Substitutions in a minibinder against an HTH hxlR-type protein

The starting design was a helical minibinder of 94 residues, modelled against an HTH hxlR-type domain-containing protein from Veillonella montpellierensis.

Target sequence: MGTVKAGFQLLHGLVKLKWVPEILLALHEESKSFSHILSAIPLLSPTELNRKLKLLQQEQIIEKRKDGRYRLLCYGEDVVAICELLVDFYQRHHEKQVS

Starting design: GLTKEEAIKIAEGDYDKIFEGDGGEEDEDKMYQKLFNRVELLINYLAVNKPNSSQYKEQYKKYIALKNGEYKDKDIRAQVAWRLLLSQKELIKQ

Predicted structure:
């Protein structure tokens, strides 16, 4: 019980942040430089991205490689895996429309 | 003034360096100022080389809005400057 709540709070504290799911999904596709992440997420501002990349690096979710591209670390890959399951869950269960 | 080749080099410049600084903390105002300086260089080039383009005229209006501080939100003004640079690059390459 306590571990489930702590796990949820950890995940929720991260993915509730604006742009964080989109940034992690973009990096899951392939490692990307700052400007390539901006291109992948058109409404994202450079200042917002800068703040989020600093946070994600501080939390050991991503790292900046020597070539200047960001990549997911193991923590980040685990978060993306959960997010992908949430997307599948949402697509399968949120609507009961005539198909 | 700038040649087309020089304008393209500025438009395609190392934006990752601008966004992330040169090895220290970069405050968001300095990041914005670097973007705006490039917007200004390229608007001056386009004023000479594409003055009758409707795209240039629209870009000029956005440049003036940035210059006059009409975007109060710092994230919005940075996004506007970035998108303006992208549109300037496209126009220069036409």
């Amino acid at each position: 019980m306590g571990t489930v709540k702590a796990g949820f709070q950890l995940l929720h504290g991260l993915v509730k942040l604006k742009w964080v799911p989109e940034i992690l999904l973009a990096l899951h596709e392939e490692s990307k430089s700052f400007s390539h992440i901006l291109s992948a997420i058109p409404l994202l501002s450079p200042t917002e991205l800068n703040r989020k990349l600093k946070l994600l690096q501080q939390e050991q979710i991503i790292e900046k490689r020597k070539d200047g591209r960001y990549r997911l670390l193991c923590y980040g890959e685990d978060v993306v895996a959960i997010c992908e399951l949430l997307v599948d869950f949402y697509q399968r269960h949120h609507e009961k429309q005539v198909s | 003034g700038l040649t087309k080749e020089e304008a393209i080099k500025i438009a395609e410049g190392d934006y990752d360096k601008i966004f992330e600084g040169d090895g220290g903390e970069e405050d968001e105002d300095k990041m914005y100022q670097k973007l705006f300086n490039r917007v200004e260089l390229l608007i001056n080039y386009l004023a000479v080389n594409k003055p009758n383009s409707s795209q240039y005229k629209e870009q000029y209006k956005k440049y003036i809005a940035l210059k006059n501080g009409e975007y109060k939100d710092k994230d919005i003004r940075a996004q506007v400057a970035w998108r303006l640079l992208l549109s300037q690059k496209e126009l220069i390459k036409q």

The binder met the target mainly through its second, third and fifth helices. Binder F19, M31, A78 and W82 gathered around target P46, with F19 and W82 also reaching L38. On one side, binder D16 hydrogen-bonded to target S33 and S35 and the backbone of F34 and S35, while binder E20 engaged target K64 and Y70. On the other, binder E28 and D75 formed salt bridges with target R51.

All structures and effects described here were computed from predictions of the interface, and none was measured. Each design was built from and compared with the reference, the best design up to that point. Substitutions always refer to the binder.

The first design combined K74H and A78L in helix 5, where K74 had grazed target T47 and A78 had rested against P46. The prediction was essentially unchanged, and the starting design remained the reference. L78 still met P46, H74 made no lasting contact, and binder E28 lost its salt bridge but gained a hydrogen bond to target T47. The larger side chain at 78 seemed to fit without offering a net advantage.

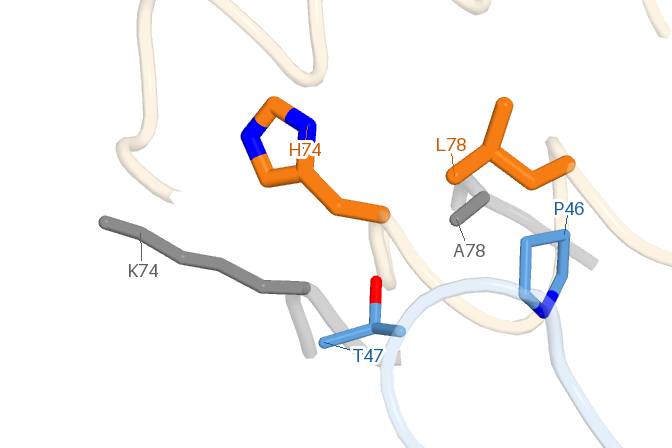
A78L and K74H near target P46 and T47, with old side chains gray, new ones orange and target residues blue. Each close-up shows one of several predicted models, with close polar atoms joined by dashes; a bond that most other predictions lack is treated as absent in the text.

D16R and Q79L replaced the aspartate bonded to target S33, F34 and S35 and a glutamine lying against S45. The result was a large predicted loss, with no reliable placement of the binder. A carboxylate accepts hydrogen bonds from hydroxyls and backbone amides, a role that a long, positive arginine probably could not fill, though the leucine may also have contributed.

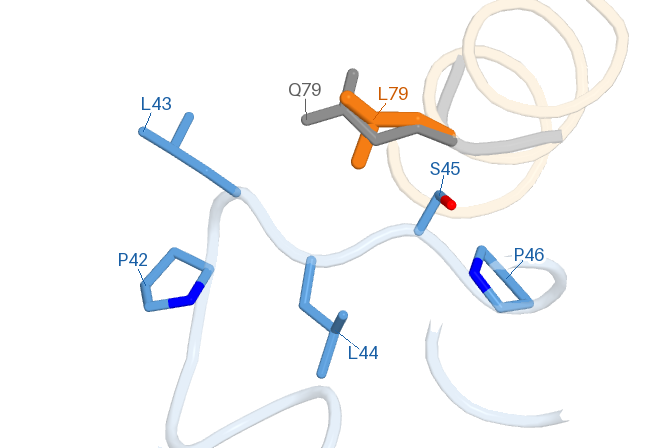
Q79L laid onto the earlier pose, beside target P42 to P46.

M31F and K74E altered a helix 3 methionine touching target P46, T47 and N50, along with the lysine at the edge of T47. This pair was expected to hurt. F31 kept P46 and N50 but lost T47, E74 only brushed T47, and binder D75 lost its hydrogen bond to that threonine. A rigid ring may have suited this spot less well than flexible methionine.

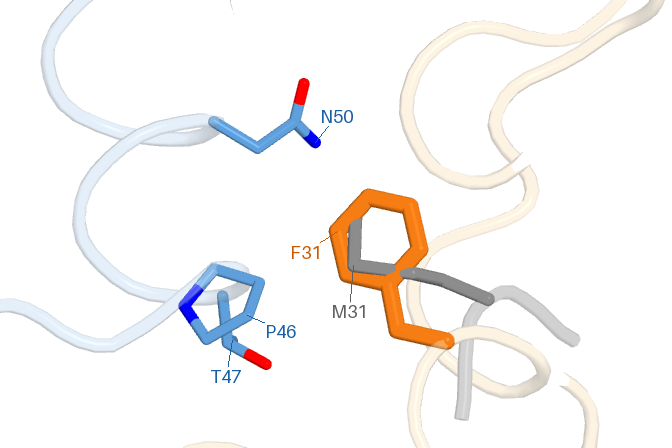
M31F beside target P46, T47 and N50.

D16H and F19Q changed both the hydrogen-bonding aspartate of helix 2 and the phenylalanine set against target F34, L38 and P46. The predicted loss was large, and the model could not settle on a pose. Removing the charge at 16 or putting a polar amide against a hydrophobic patch could each have been responsible.

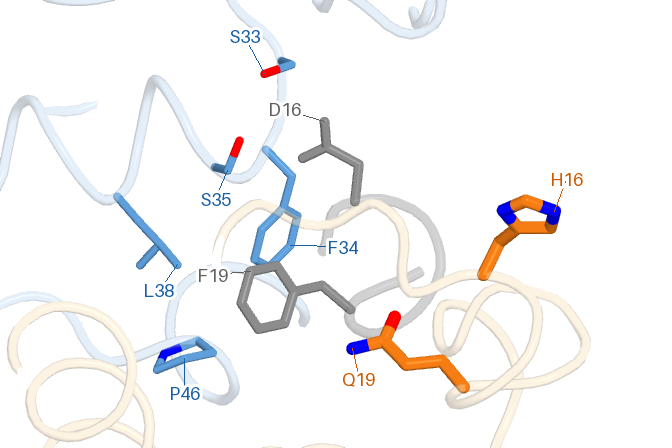
F19Q and D16H laid onto the earlier pose, with target S33, F34, S35, L38 and P46.

D16N and E28D were more conservative, exchanging the same aspartate for its amide and shortening the glutamate that contacted target T47 and R51. A predicted loss followed. D28 retained T47 and the salt bridge to R51, whereas N16 only skimmed S33, F34 and S35. The missing hydrogen bonds suggested that position 16 needed the charge of aspartate as well as its shape.

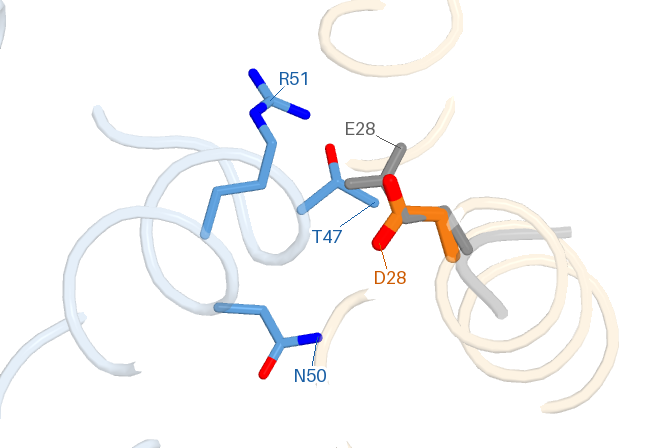
E28D with target T47, N50 and R51.

E26L and L35K both lay in helix 3, where E26 had no persistent target contact and L35 lightly touched target P46. They were expected to hurt greatly, leaving the binder without a dependable pose. The original contacts did little to explain this, although a lysine beside the hydrophobic cluster might have disturbed the binder's own packing.

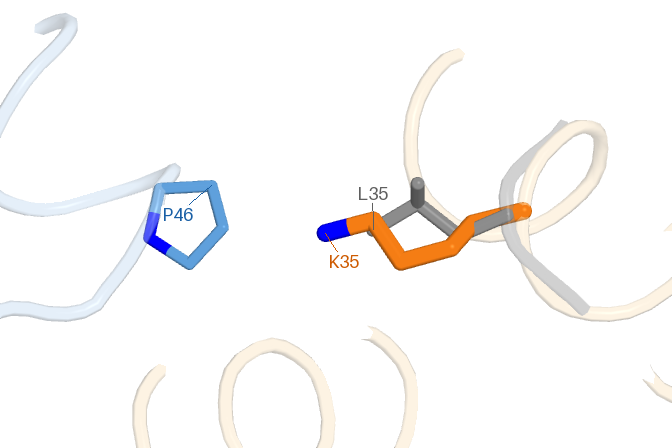
L35K laid onto the earlier pose, near target P46.

E28Y and Q79H put rings in place of the glutamate paired with target R51 and the glutamine against S45. The design showed a predicted loss. H79 bonded to the backbone of target P42 and touched L43, S45 and P46, but Y28 kept only T47. Losing an acid beside R51 may have outweighed the added contact with the target loop.

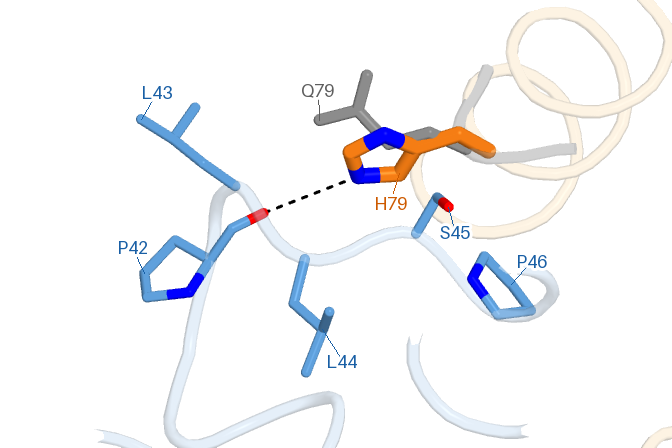
Q79H along target P42 to P46.

D16Y and L35I replaced the aspartate at target S33 to S35 and the leucine on the fringe of P46. Here the predicted loss was large, and no trustworthy complex emerged. Tyrosine was probably too bulky for the close hydrogen bonds that aspartate had made, though a β-branched isoleucine could also have strained helix 3.

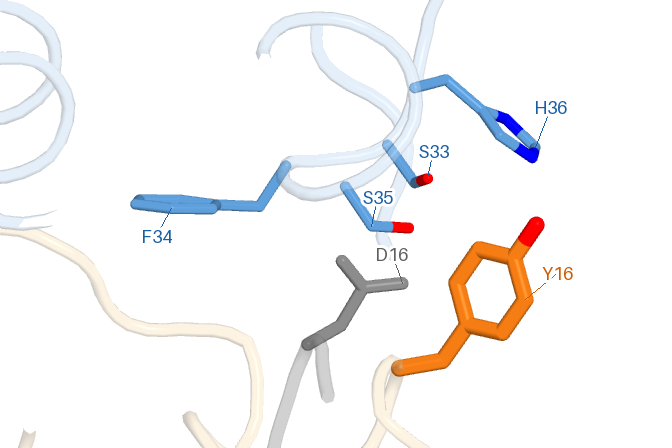
D16Y laid onto the earlier pose, beside target S33 to H36.

D16S and F19Y placed hydroxyls at the position facing the target serines and on the ring against F34, L38 and P46. These were expected to hurt severely, and the binder's position became uncertain. Serine lacked the reach and charge of aspartate, and the tyrosine hydroxyl may have been buried without a partner.

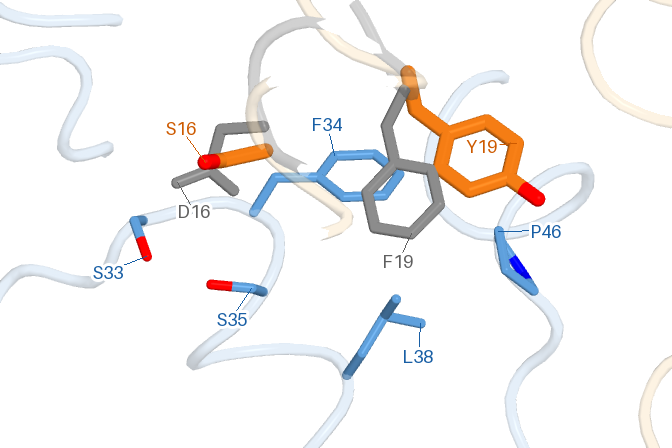
F19Y and D16S with target S33, F34, S35, L38 and P46.

F19L and E28D trimmed the side chain on that hydrophobic patch and the acid at target T47 and R51. This gave a predicted gain, and the design became the reference. L19 contacted only F34, while D28 kept T47 and the salt bridge. Fewer contacts did not obviously explain a gain, but a smaller hydrophobe may have let the binder seat more comfortably. Since E28D had also accompanied D16N, that earlier loss now pointed more clearly to the asparagine.

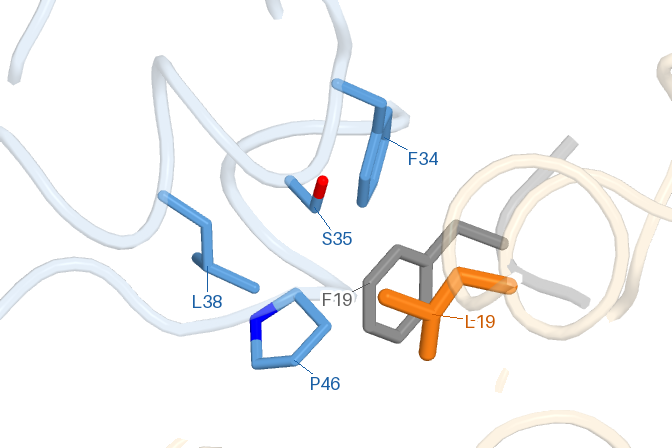
F19L against target F34, S35, L38 and P46.

E25G and R83G removed a helix 3 side chain with no regular target contact and a helix 5 side chain that grazed target P42. The predicted effect was neutral, so neither was retained. The G25 backbone bonded to target N50, and G83 made no lasting contact. Both side chains appeared dispensable in this setting, unless their effects cancelled.

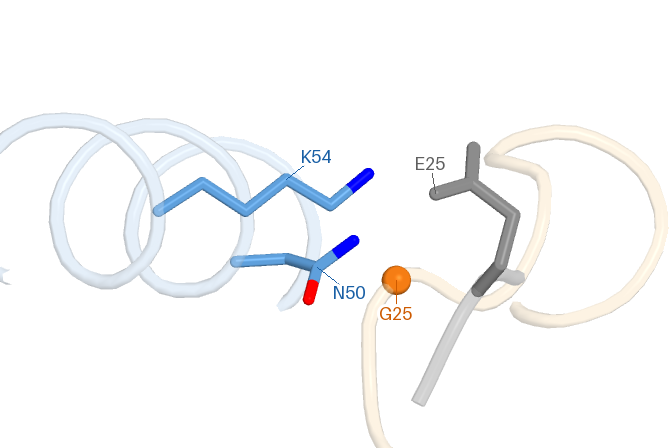
E25G near target N50 and K54.

D75K and W82Q altered helix 5. D75 had bonded to target T47 and paired with R51, despite lying close to the like-charged E48, and W82 had covered S35, L38 and P46. A large predicted loss resulted, with no credible pose. Lysine might have complemented E48 but would have faced R51, and glutamine gave up a broad hydrophobic surface. The two costs could not be separated.

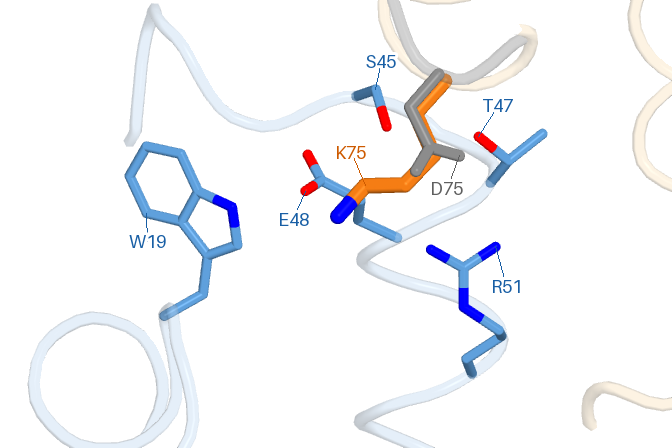
D75K laid onto the earlier pose, with target W19, S45, T47, E48 and R51.

G24A and N37E changed a loop glycine just within reach of target K54 and a helix 3 asparagine without consistent target contact. The pair was expected to help, and both passed into the new reference. Neither new residue engaged the target steadily. Binder L19 gained contact with target P46 and a backbone hydrogen bond to N50, while D28 lost its salt bridge and M31 lost N50. The benefit was presumably indirect, perhaps from a less flexible loop.

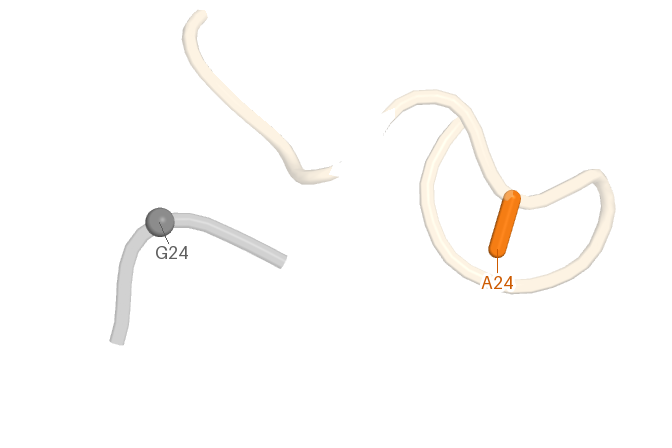
G24A, with the old binder laid onto the new pose and no target residue close enough to draw.

L19M and A78T replaced the leucine against target F34 and P46 and the alanine that now only brushed P46 and T47. The outcome was a predicted loss. M19 additionally reached L38 and T78 rested on P46, but binder D75 lost its salt bridge to target R51. The new side chains may have nudged helix 5 away from that pairing.

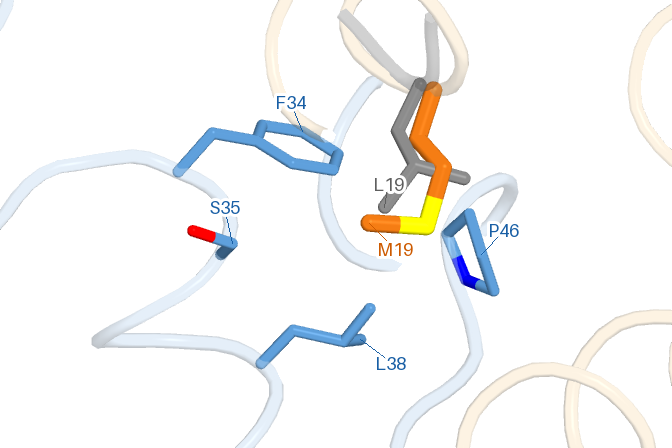
L19M against target F34, S35, L38 and P46.

A78T was next paired with Q79R, changing the alanine near target P46 and the glutamine against S45. The combination was expected to hurt greatly. T78 again met P46, and R79 lay along L43 and S45. Binder D75 lost its salt bridge in both threonine designs, suggesting that a β-branched residue at 78 disturbed its neighbourhood.

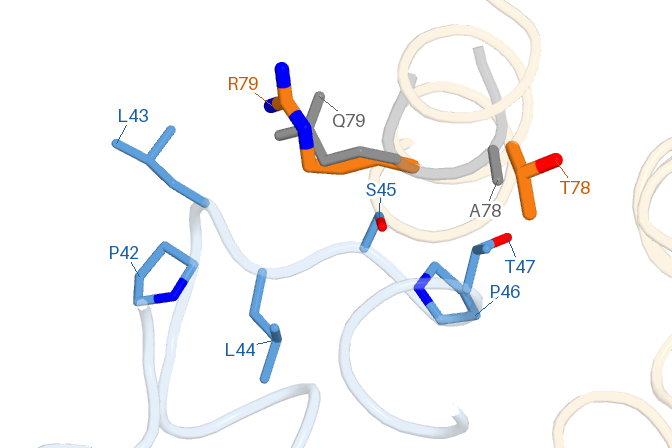
Q79R and A78T beside target P42 to T47.

L19M and Q79R together changed the contacts at target F34 and P46 and at S45. This produced a large predicted loss. R79 bonded to the backbone of target L43, but M19 left P46, and its backbone bond moved from N50 to K64. Binder E20 also lost F34, and G21 lost its backbone bond to N50, so methionine may have displaced the end of helix 2 and the following loop.

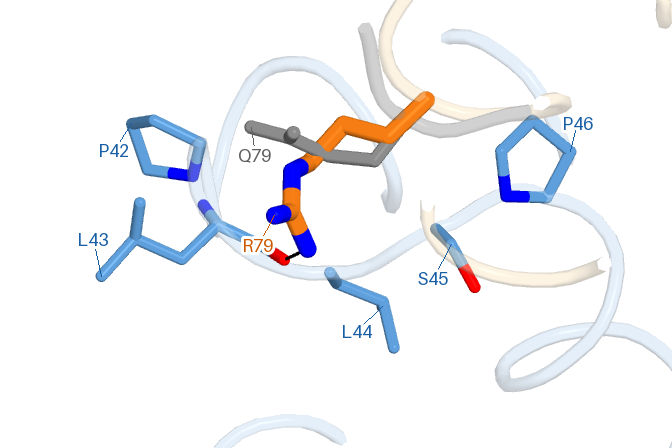
Q79R beside target P42 to P46, in the design carrying L19M.

I43E and Q79R combined a change at a helix 3 isoleucine that had no stable target contact with the same replacement opposite target S45. The prediction was a loss. R79 again bonded to the target L43 backbone, binder E43 made no steady contact, and binder G21 lost its bond to target N50. The cause was unclear, though replacing a hydrophobe with a charge could have unsettled the binder's fold.

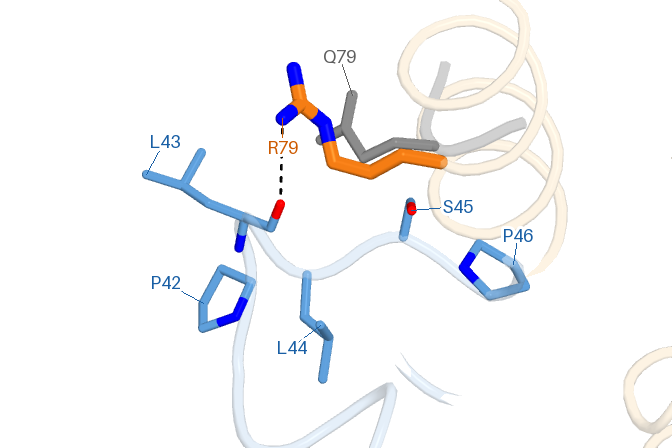
Q79R near target P42 to P46, in the design carrying I43E.

A24S and Q79R changed the loop alanine, which made no regular target contact, and the glutamine against target S45. This design showed a predicted gain and became the reference. S24 stayed clear of steady contact, R79 lay along L43 and S45 and bonded to the L43 backbone, and binder D28 recovered its salt bridge to target R51. Arginine is well suited to donating to a backbone carbonyl, but that bond had also appeared in losing designs, so any benefit evidently depended on the accompanying substitution.

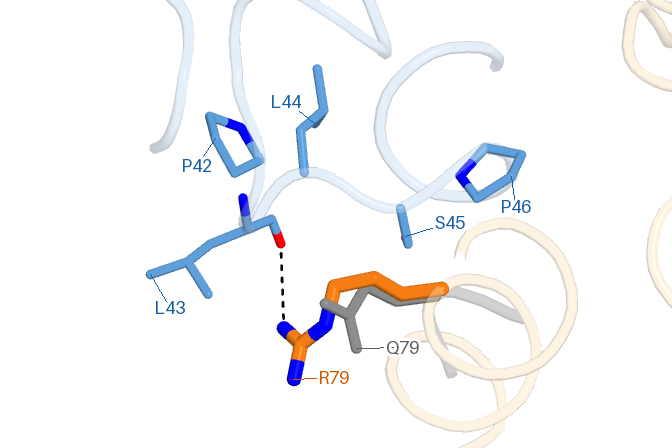
Q79R along target P42 to P46, in the design carrying A24S.

L19F and R79Y introduced aromatic rings in place of the leucine against target F34 and P46 and the arginine bonded to L43. They were expected to hurt substantially and were not kept. F19 reached L38 and Y79 touched L43, L44 and S45, but backbone hydrogen bonds were lost at target L43, N50 and L38. The rings may have added surface contact at the expense of a close polar fit.

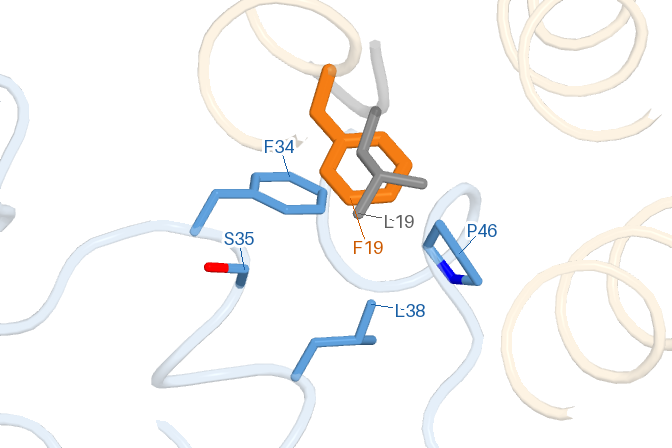
L19F against target F34, S35, L38 and P46.

The best design overall was therefore the one that introduced A24S and Q79R. It differed from the start by F19L, G24S, E28D, N37E and Q79R, and it showed a large predicted gain with a confidently modelled interface.

Final design: GLTKEEAIKIAEGDYDKILEGDGSEEDDDKMYQKLFERVELLINYLAVNKPNSSQYKEQYKKYIALKNGEYKDKDIRARVAWRLLLSQKELIKQ

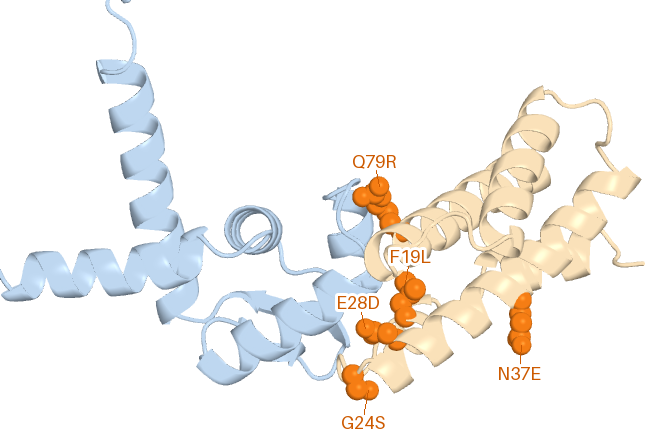
The final complex, with the target pale blue, the binder pale orange and side chains that differ from the start as orange spheres.

Because substitutions came in pairs, the preferences at single positions remained inferences. The predictions favored a hydrophobic centre over target F34, L38 and P46, supplied by leucine at binder position 19, methionine at 31, a small alanine at 78 and tryptophan at 82. Around it they favored acids: aspartate at 16 for target S33 and S35, aspartates at 28 and 75 for T47 and R51, and the untested glutamate at 20 for K64 and Y70. In the best model, the binder backbone at 19, 21 and 22 bonded to target N50 and K54, while arginines at 79 and 83 bonded to the target backbone at L43 and L38, the former favored only alongside serine at 24.

The predictions disfavored every design that replaced D16, put a polar residue or methionine at 19, removed the acid at 28 or 75, placed threonine at 78, or altered binder L35 or I43. Larger side chains and extra contacts were not enough in themselves: the favored designs kept compact hydrophobic packing with the surrounding hydrogen bonds largely in place.